Design review of a nanobody against an HxlR family regulator

A glutamine at the end of a helix, able both to donate and to accept hydrogen bonds, is the landmark of this site on an HxlR family transcriptional regulator from Negativicutes. Leucines lie just before it, and a second helix adds a largely polar face.

The target sequence is MYAFNSKQYECPFDCFIDILKGKWRTTILLLLAQKPQRFAQLQRQIGGISAKVLSENLQVLEANTILHREVYPTVPPTVEYSLTEKGTVLIHIMNDINEWSHTYLINE

The starting nanobody is EVQLVESGGGLVQAGGSLRLSCVASGIRLSRFNVAWYRQPPGNERDWVATIIFGRTFYADSVKGRFTVSRDNAKNTLYLQMNSLEPEDTATYYCWDGKHRIWGQGTLVTVSS

This is the structural model for those sequences.
């Protein structure tokens, strides 16, 4: 058994699945893979996501060290989100899984 | 070998339009993460537009003026650029996020 986020898992893969549950998390990660972005930029780019839902997803991803929130000393302060090294590695895995899914589950 | 080849760049007057193409060979373009980037003279490469899960996303500076699209039968990514401004002058690169490869770039120069 493996402990992660106050839950017990038989397989570490299930931890990975739990982190990526949710429609918006994959899209957020792929947008941040393109460049670091501010909250309002992500919200405009995604479209149809509420500020509450975006904030909740960002908090989960930050809490798991998949993304990093940085405050730059500008006037006013600039807050940017970016992928951590863990997040960058995760994106590569996600790309492979998405291509596999498209090849074998959607188009055969 | 595996490569991405951009074309369609050139000199254009401000307010004009260009259509860039990126043809992939040796691979199929990623079906969920392909992008255009640009590098202005003397500056870093910067994101322009991407296709993710069949949805299109744009940098704020180009939204409403540029349209990214793809033709899977031709294995080609496109960038339609309208209402061009001198600030759009850059070398434009195609990026495939699955294969993690860049094209060689095509130069776009927008004169005032």
């Amino acid at each position: 058994m493996y402990a992660f986020n106050s839950k017990q898992y038989e397989c570490p893969f299930d931890c990975f699945i739990d982190i990526l549950k949710g429609k918006w998390r994959t899209t957020i990660l792929l947008l941040l893979a393109q460049k670091p972005q501010r909250f309002a930029q992500l919200q405009r780019q995604i479209g149809g996501i509420s500020a509450k839902v975006l904030s909740e997803n960002l908090q989960v991803l930050e809490a798991n060290t998949i993304l990093h929130r940085e405050v730059y000393p500008t006037v006013p302060p600039t807050v940017e989100y970016s992928l951590t090294e863990k997040g960058t590695v995760l994106i590569h895995i996600m790309n492979d899984i998405n291509e596999w899914s498209h090849t074998y589950l959607i188009n055969e | 070998e595996v490569q991405l080849v951009e074309s369609g760049g050139g000199l254009v007057q401000a307010g004009g339009s260009l259509r860039l193409s990126c043809v992939a060979s040796g691979i199929r373009l990623s079906r969920f993460n392909v992008a255009w980037y640009r590098q202005p003279p003397g500056n870093e490469r910067d994101w322009v537009a991407t296709i993710i899960f069949g949805r299109t996303f744009y940098a704020d500076s180009v939204k409403g003026r540029f349209t990214v699209s793809r033709d899977n039968a031709k294995n080609t990514l496109y960038l339609q650029m309208n209402s061009l401004e001198p600030e759009d002058t850059a070398t434009y690169y195609c990026w495939d996020g699955k294969h993690r490869i860049w094209g060689q770039g095509t130069l776009v120069t927008v004169s005032s």

All structures and binding effects here are model predictions, and experiments might show something different. Numbering runs sequentially along each chain, without an antibody scheme.

That glutamine is the target's Q34, initially met by the binder's N33, Y37, W47 and T50. The binder's CDR1 reaches target N95, N98 and H102, CDR2 covers T27, L30, L31 and Q45, and CDR3 lies against H92, N95 and E99. Each step makes substitutions in the incumbent, the best design so far. Substituted positions always belong to the binder, and their contact partners to the target.

In step 1, the binder bearing F to S at position 57 is predicted to engage the target far less tightly than the incumbent. This CDR2 phenylalanine rests on T27, L31 and Q45, and with serine no reliable pose emerges. A small polar side chain presumably leaves that partly greasy surface uncovered.

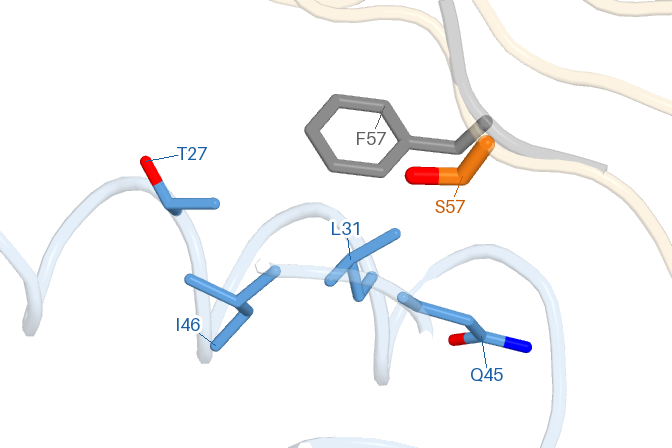
F to S at 57, overlaid on the earlier pose near target T27, L31, Q45 and I46, with the old side chain gray, the new orange and the target blue. Each close-up shows one of several predicted models, with close polar atoms joined by dashes; the discussion ignores those that don't recur across predictions.

Step 2 combines F to W at position 32, V to I at 34, G to W at 97 and K to V at 98, and the predicted verdict is beneficial. In CDR1, W32 extends the old packing on N95 and N98 to E99 and H102. In CDR3, W97 trades glycine's backbone hydrogen bond to N95 for packing on A33, Q34, I91 and H92 and a hydrogen bond to Q34. V98 keeps N95 but gives up lysine's E99 contact and D96 salt bridge, while position 34 stays off the interface. Broader coverage may explain the gain, though no single substitution can be credited. All four carry forward.

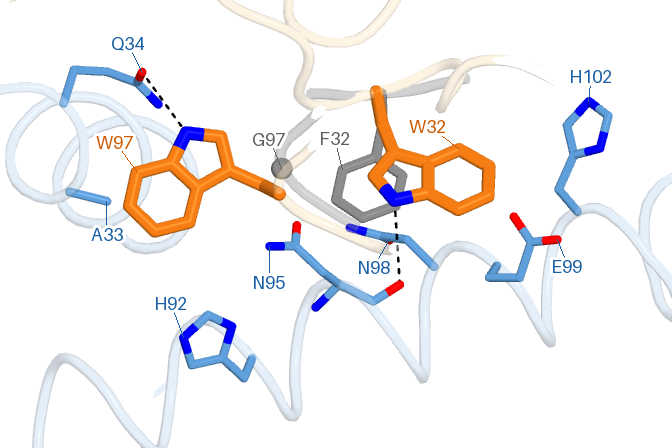
F to W at 32 and G to W at 97, among target A33, Q34, H92, N95, N98, E99 and H102.

For step 3, with R to Q at position 28, N to D at 33, F to I at 57 and R to K at 100, the takeaway is that predicted binding deteriorates sharply. No dependable pose remains. Previously N33 hydrogen-bonds to Q34, F57 covers L31 and Q45, R100 bonds to H92, and R28 has no steady partner. The lost ring and the new charge at 33 are both plausible causes.

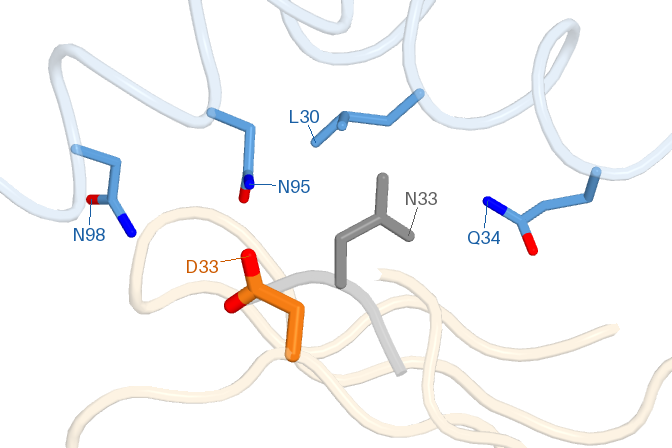
N to D at 33, with target L30, Q34, N95 and N98.

In step 4, W to R at position 32, T to V at 50, F to L at 57 and Y to N at 58 are predicted to weaken binding greatly. The complex has no trustworthy pose. The substitutions remove the packing rings at 32 and 57 and the hydroxyl that bonds T50 to Q34, and alter a residue whose backbone bonds to Q45. Blame cannot be apportioned.

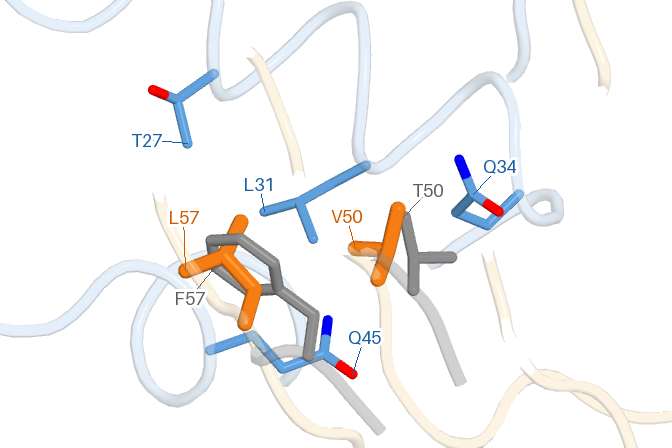
F to L at 57 and T to V at 50, near target T27, L31, Q34 and Q45.

With step 5's F to R at position 53 and W to T at 95 in place, the target is modelled as engaged worse than by the incumbent. CDR2 position 53 exchanges packing on N98 for a hydrogen bond to T26, while 95 has no steady contact either way. The binder's N33 and T50 both lose their hydrogen bonds to Q34, which may outweigh new packing elsewhere.

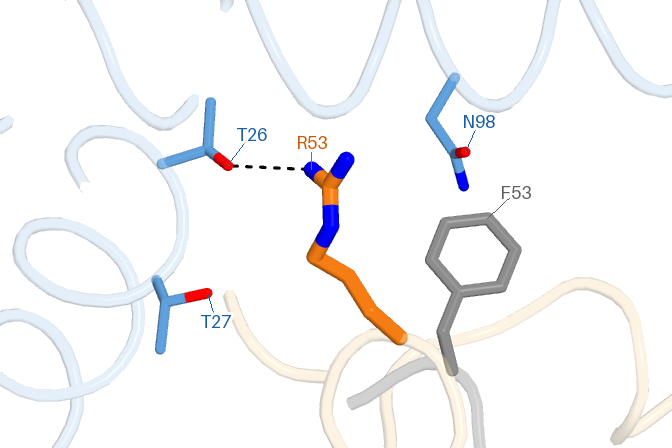
F to R at 53, beside target T26, T27 and N98.

Step 6 makes W to K at position 32 and W to Q at 97, and the predicted interaction is undermined. K32 forms a salt bridge with E99 but gives up the broad packing, and Q97 only grazes A33, Q34, I91 and N95. The binder's N33 and T50 again lose their bonds to Q34. An exposed charge pair seems poor compensation for two large rings.

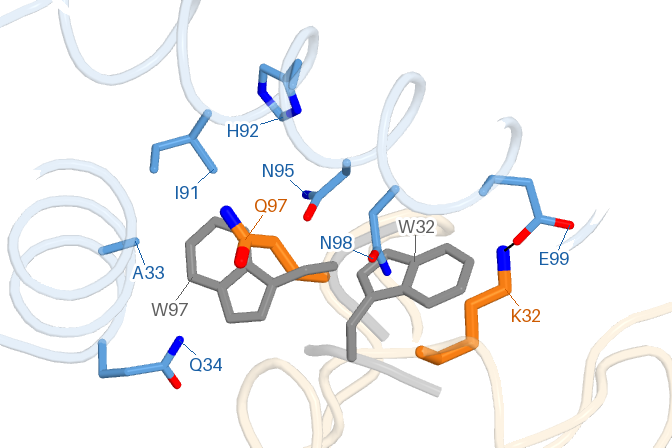
W to Q at 97 and W to K at 32, amid target A33, Q34, I91, H92, N95, N98 and E99.

In step 7, the binder bearing R to T at position 28 and R to H at 100 is expected to hold the target less tightly than the incumbent. Position 28 stays unengaged, and H100 keeps arginine's packing on H92 without its hydrogen bond. The binder's F57 also slips off Q45 and W97 loses its bond to Q34, so the cost may be spread around.

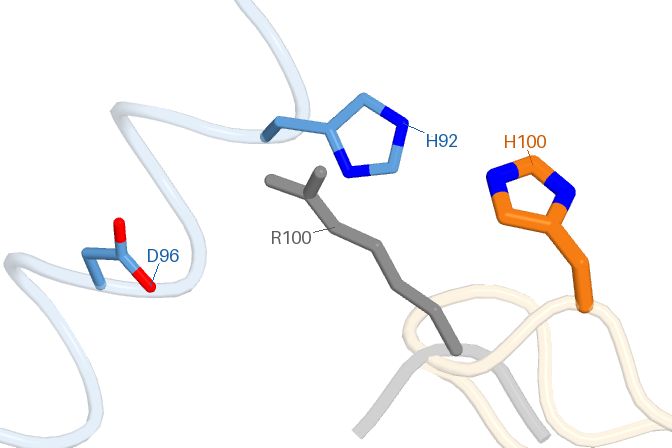
R to H at 100, near target H92 and D96.

Step 8 pairs F to R at position 53 with T to P at 56, and is judged beneficial for predicted binding. R53 packs on T26 where phenylalanine met N98, and 56 has no steady contact before or after. The binder's W32 gains T26 and a hydrogen bond to N95, and R31 bonds to H102. Proline restricts the backbone and may settle CDR2, since the same arginine belonged to a losing pair in step 5. Both substitutions join the incumbent.

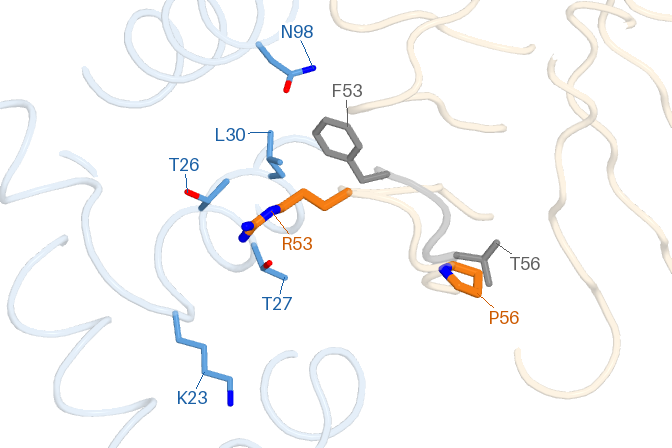
F to R at 53 and T to P at 56, with target K23, T26, T27, L30 and N98.

The upshot of step 9, R to L at position 28, R to K at 53, F to H at 57 and R to Q at 100, is that computed binding deteriorates. K53 hydrogen-bonds to T26 and T27, and H57 bonds to Q45 but loses phenylalanine's packing on T27 and I46. Positions 28 and 100 make at most glancing contact. The added hydrogen bonds apparently fail to replace nonpolar coverage.

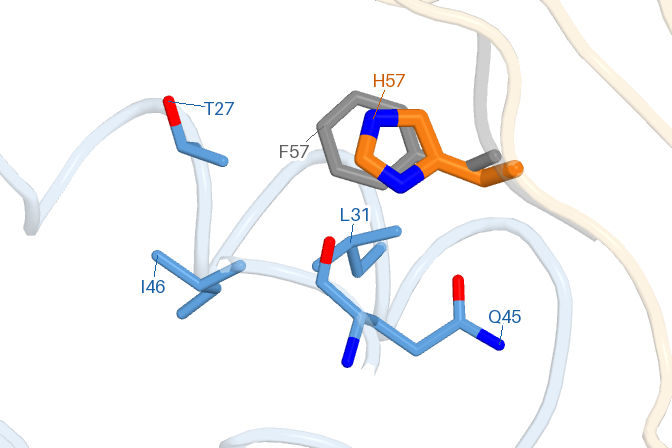
F to H at 57, against target T27, L31, Q45 and I46.

In step 10, N to T at position 33, A to L at 35, R to T at 53 and W to S at 97 are predicted to weaken binding severely. No convincing pose is found. R53 and W97 had packed on T26 and H92, while N33 and A35 only brushed N95 and Q34. Leucine may crowd Q34, but that cannot be separated from the lost packing.

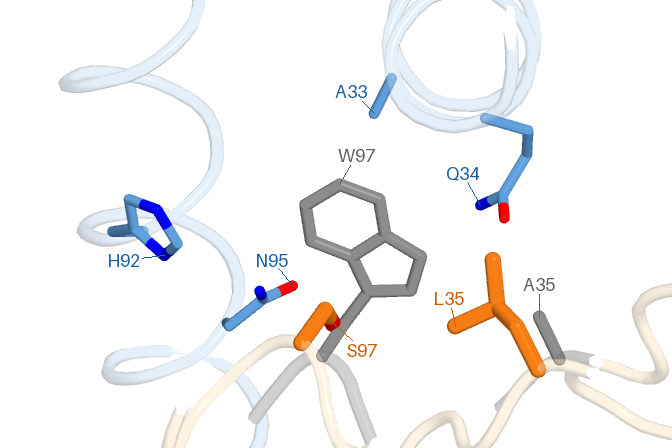
W to S at 97 and A to L at 35, overlaid on the earlier pose near target A33, Q34, H92 and N95.

Step 11 puts in W to F at position 32, R to F at 53, W to F at 97 and R to Q at 100, and modelled engagement is worse than the incumbent's. F32 retains L30, M94, N95 and N98 but loses T26 and the bond to N95, which a phenyl ring cannot make. F53 covers T26 and adds L30, position 97 moves from H92 to I91, and Q100 skims H92. With so much packing preserved, the contacts explain the decline poorly.

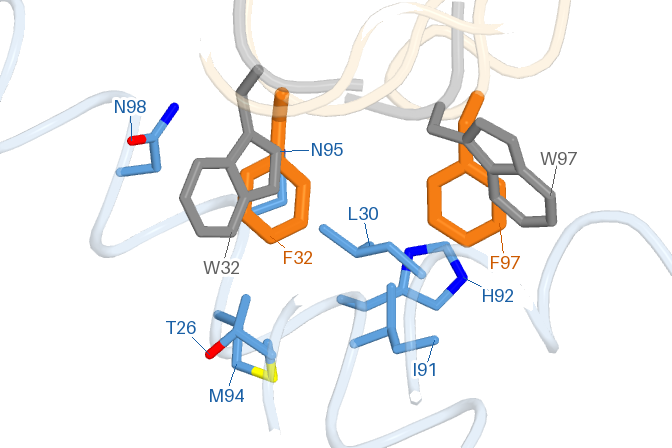
W to F at both 32 and 97, among target T26, L30, I91, H92, M94, N95 and N98.

Under step 12's T to S at position 50 and R to L at 100, the predicted interaction is essentially undisturbed. Serine hydrogen-bonds to Q34 where threonine packed, and leucine finds H92 where arginine had no steady partner. The binder's Y37 loses its bond to Q34 and W97 leaves H92, so gains and losses plausibly cancel. The incumbent stays.

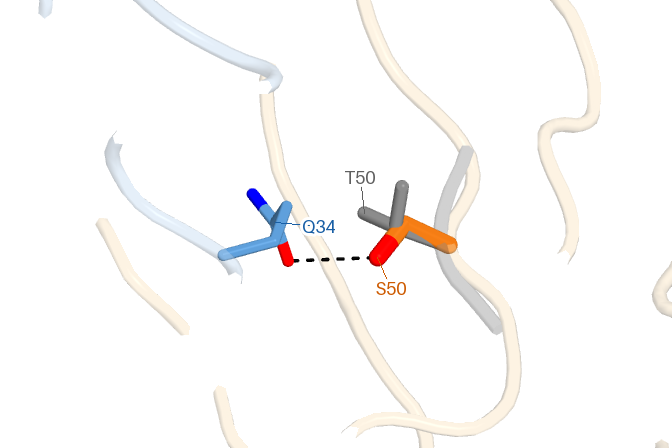
T to S at 50, beside target Q34.

In step 13, the binder bearing W to F at position 32, R to Q at 55, W to G at 97 and R to Q at 100 is predicted to bind about as tightly as the incumbent. F32 keeps most of the packing, Q55 drops a hydrogen bond to the I46 backbone, and Q100 grazes H92. G97 gives up H92 but recovers its backbone bond to N95. Neither tryptophan therefore looks indispensable, although both remain in the incumbent.

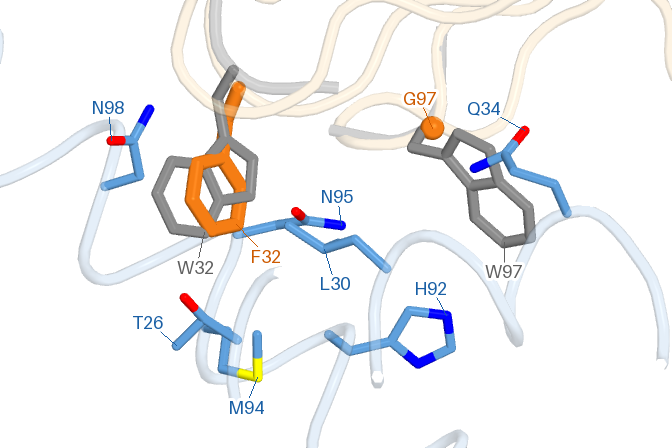
W to F at 32 and W to G at 97, with target T26, L30, Q34, H92, M94, N95 and N98.

Step 14 tests R to N at position 100 alone, and the computed verdict is inconsequential. Neither side chain holds a steady contact, which suggests this CDR3 position is now peripheral. The binder's R31 loses its bond to H102 and W97 leaves H92 without evident cost. Arginine is retained.

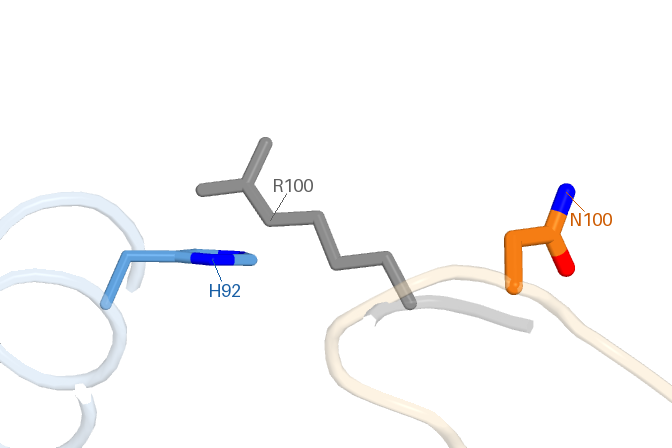
R to N at 100, near target H92.

For step 15, with W to F at position 32, R to F at 53, V to Y at 98 and R to S at 100, predicted binding deteriorates. Y98 goes beyond valine's N95 contact to pack on and hydrogen-bond with H92 and D96. However, F32 merely brushes E99, position 53 moves from T26 to L30, and 100 stays unengaged. Phenylalanine at 32 packed well in other variants, so the bulky tyrosine may be shifting the binder.

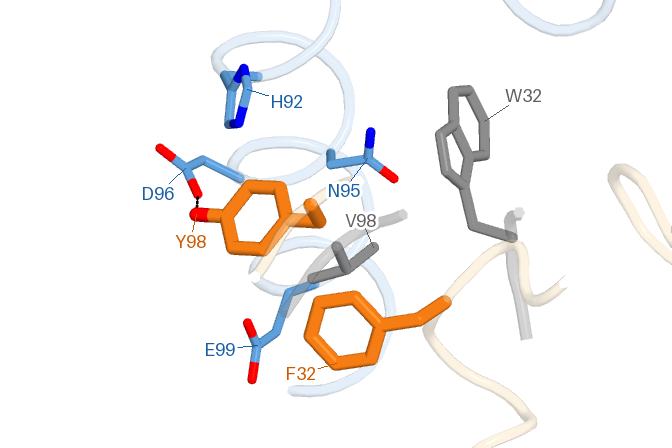
W to F at 32 and V to Y at 98, with the old binder overlaid on the new pose near target H92, N95, D96 and E99.

In step 16, W to T at position 95 is predicted to strengthen binding. Neither residue steadily touches the target, so the effect is probably indirect, perhaps through how CDR3 sits. The binder's S30 gains a hydrogen bond to E108 and D60 packs on Q41, while some contacts with Q34 and H92 lapse. This design differs from the losing one of step 5 only by P56, which suggests the proline matters. It becomes the incumbent.

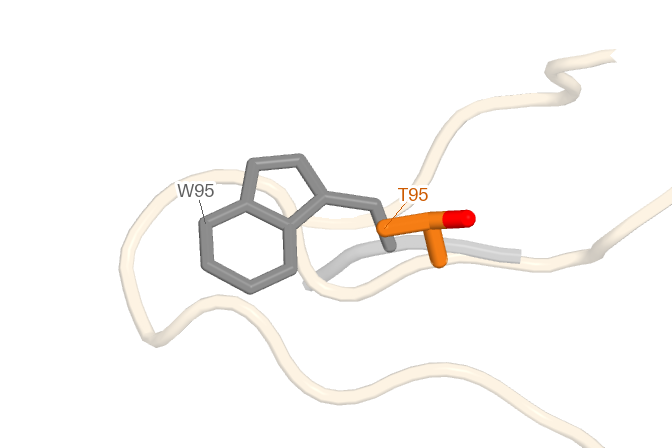
W to T at 95, with no target residue close enough to draw.

With step 17's F to Y at position 57 in place, the target is expected to be engaged about as well as by the incumbent. Tyrosine preserves the packing on T27, L31 and Q45 and adds I46. The shared ring seems to do the work, and phenylalanine stays.

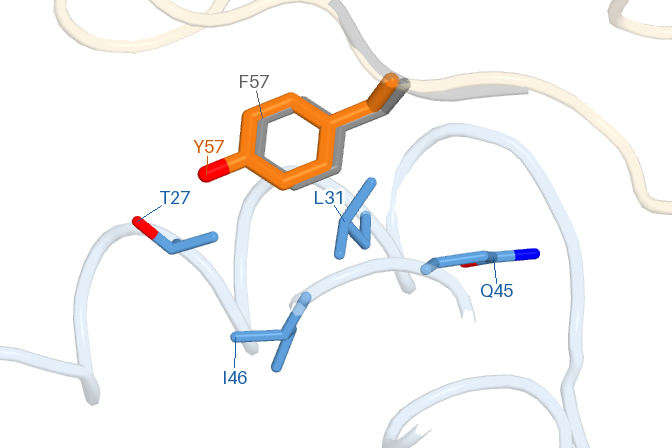
F to Y at 57, against target T27, L31, Q45 and I46.

Step 18 makes F to V at position 57, and the modelled interaction is undermined. Valine still meets L31 and Q45 but no longer reaches T27. Given the serine and tyrosine results, nonpolar character appears helpful here, but a full ring fits better.

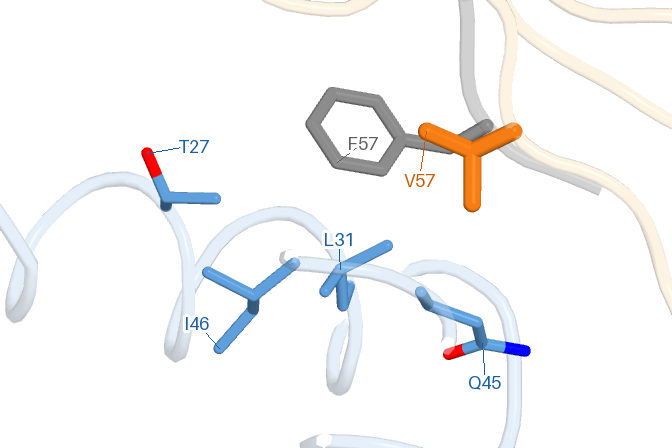
F to V at 57, beside target T27, L31, Q45 and I46.

The best design is that of step 16, carrying W32, I34, R53, P56, T95, W97 and V98. It is predicted to bind far better than the start, with moderate confidence in the interface.

Its sequence is EVQLVESGGGLVQAGGSLRLSCVASGIRLSRWNIAWYRQPPGNERDWVATIIRGRPFYADSVKGRFTVSRDNAKNTLYLQMNSLEPEDTATYYCTDWVHRIWGQGTLVTVSS

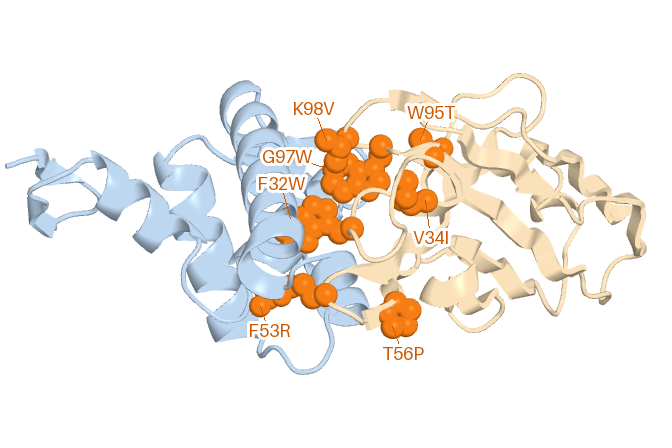
The final complex, with the target pale blue, the binder pale orange and side chains that differ from the start as orange spheres.

The predictions favor, most clearly, phenylalanine or tyrosine at binder position 57, covering target T27, L31 and Q45. They also favor an aromatic at 32 against target L30, M94, N95 and N98. Tryptophan at 97 covers target L30, A33, Q34 and I91, though glycine is tolerated in one combination. The binder's R53 and P56 are best kept together, with threonine at 95 in that setting and compact valine at 98. Around these, the binder's W47 and I52 pack on the target's leucines, Y37 bonds to Q34, and charge pairs join binder D46 to K35, D60 to R44, and R31 to E99 and E108, all without individual tests. Position 100 looks permissive in the later designs. The predictions argue against shrinking the side chain at 57 and, less certainly because the substitutions came in groups, against charge at 32 or trading broad packing for a few polar contacts.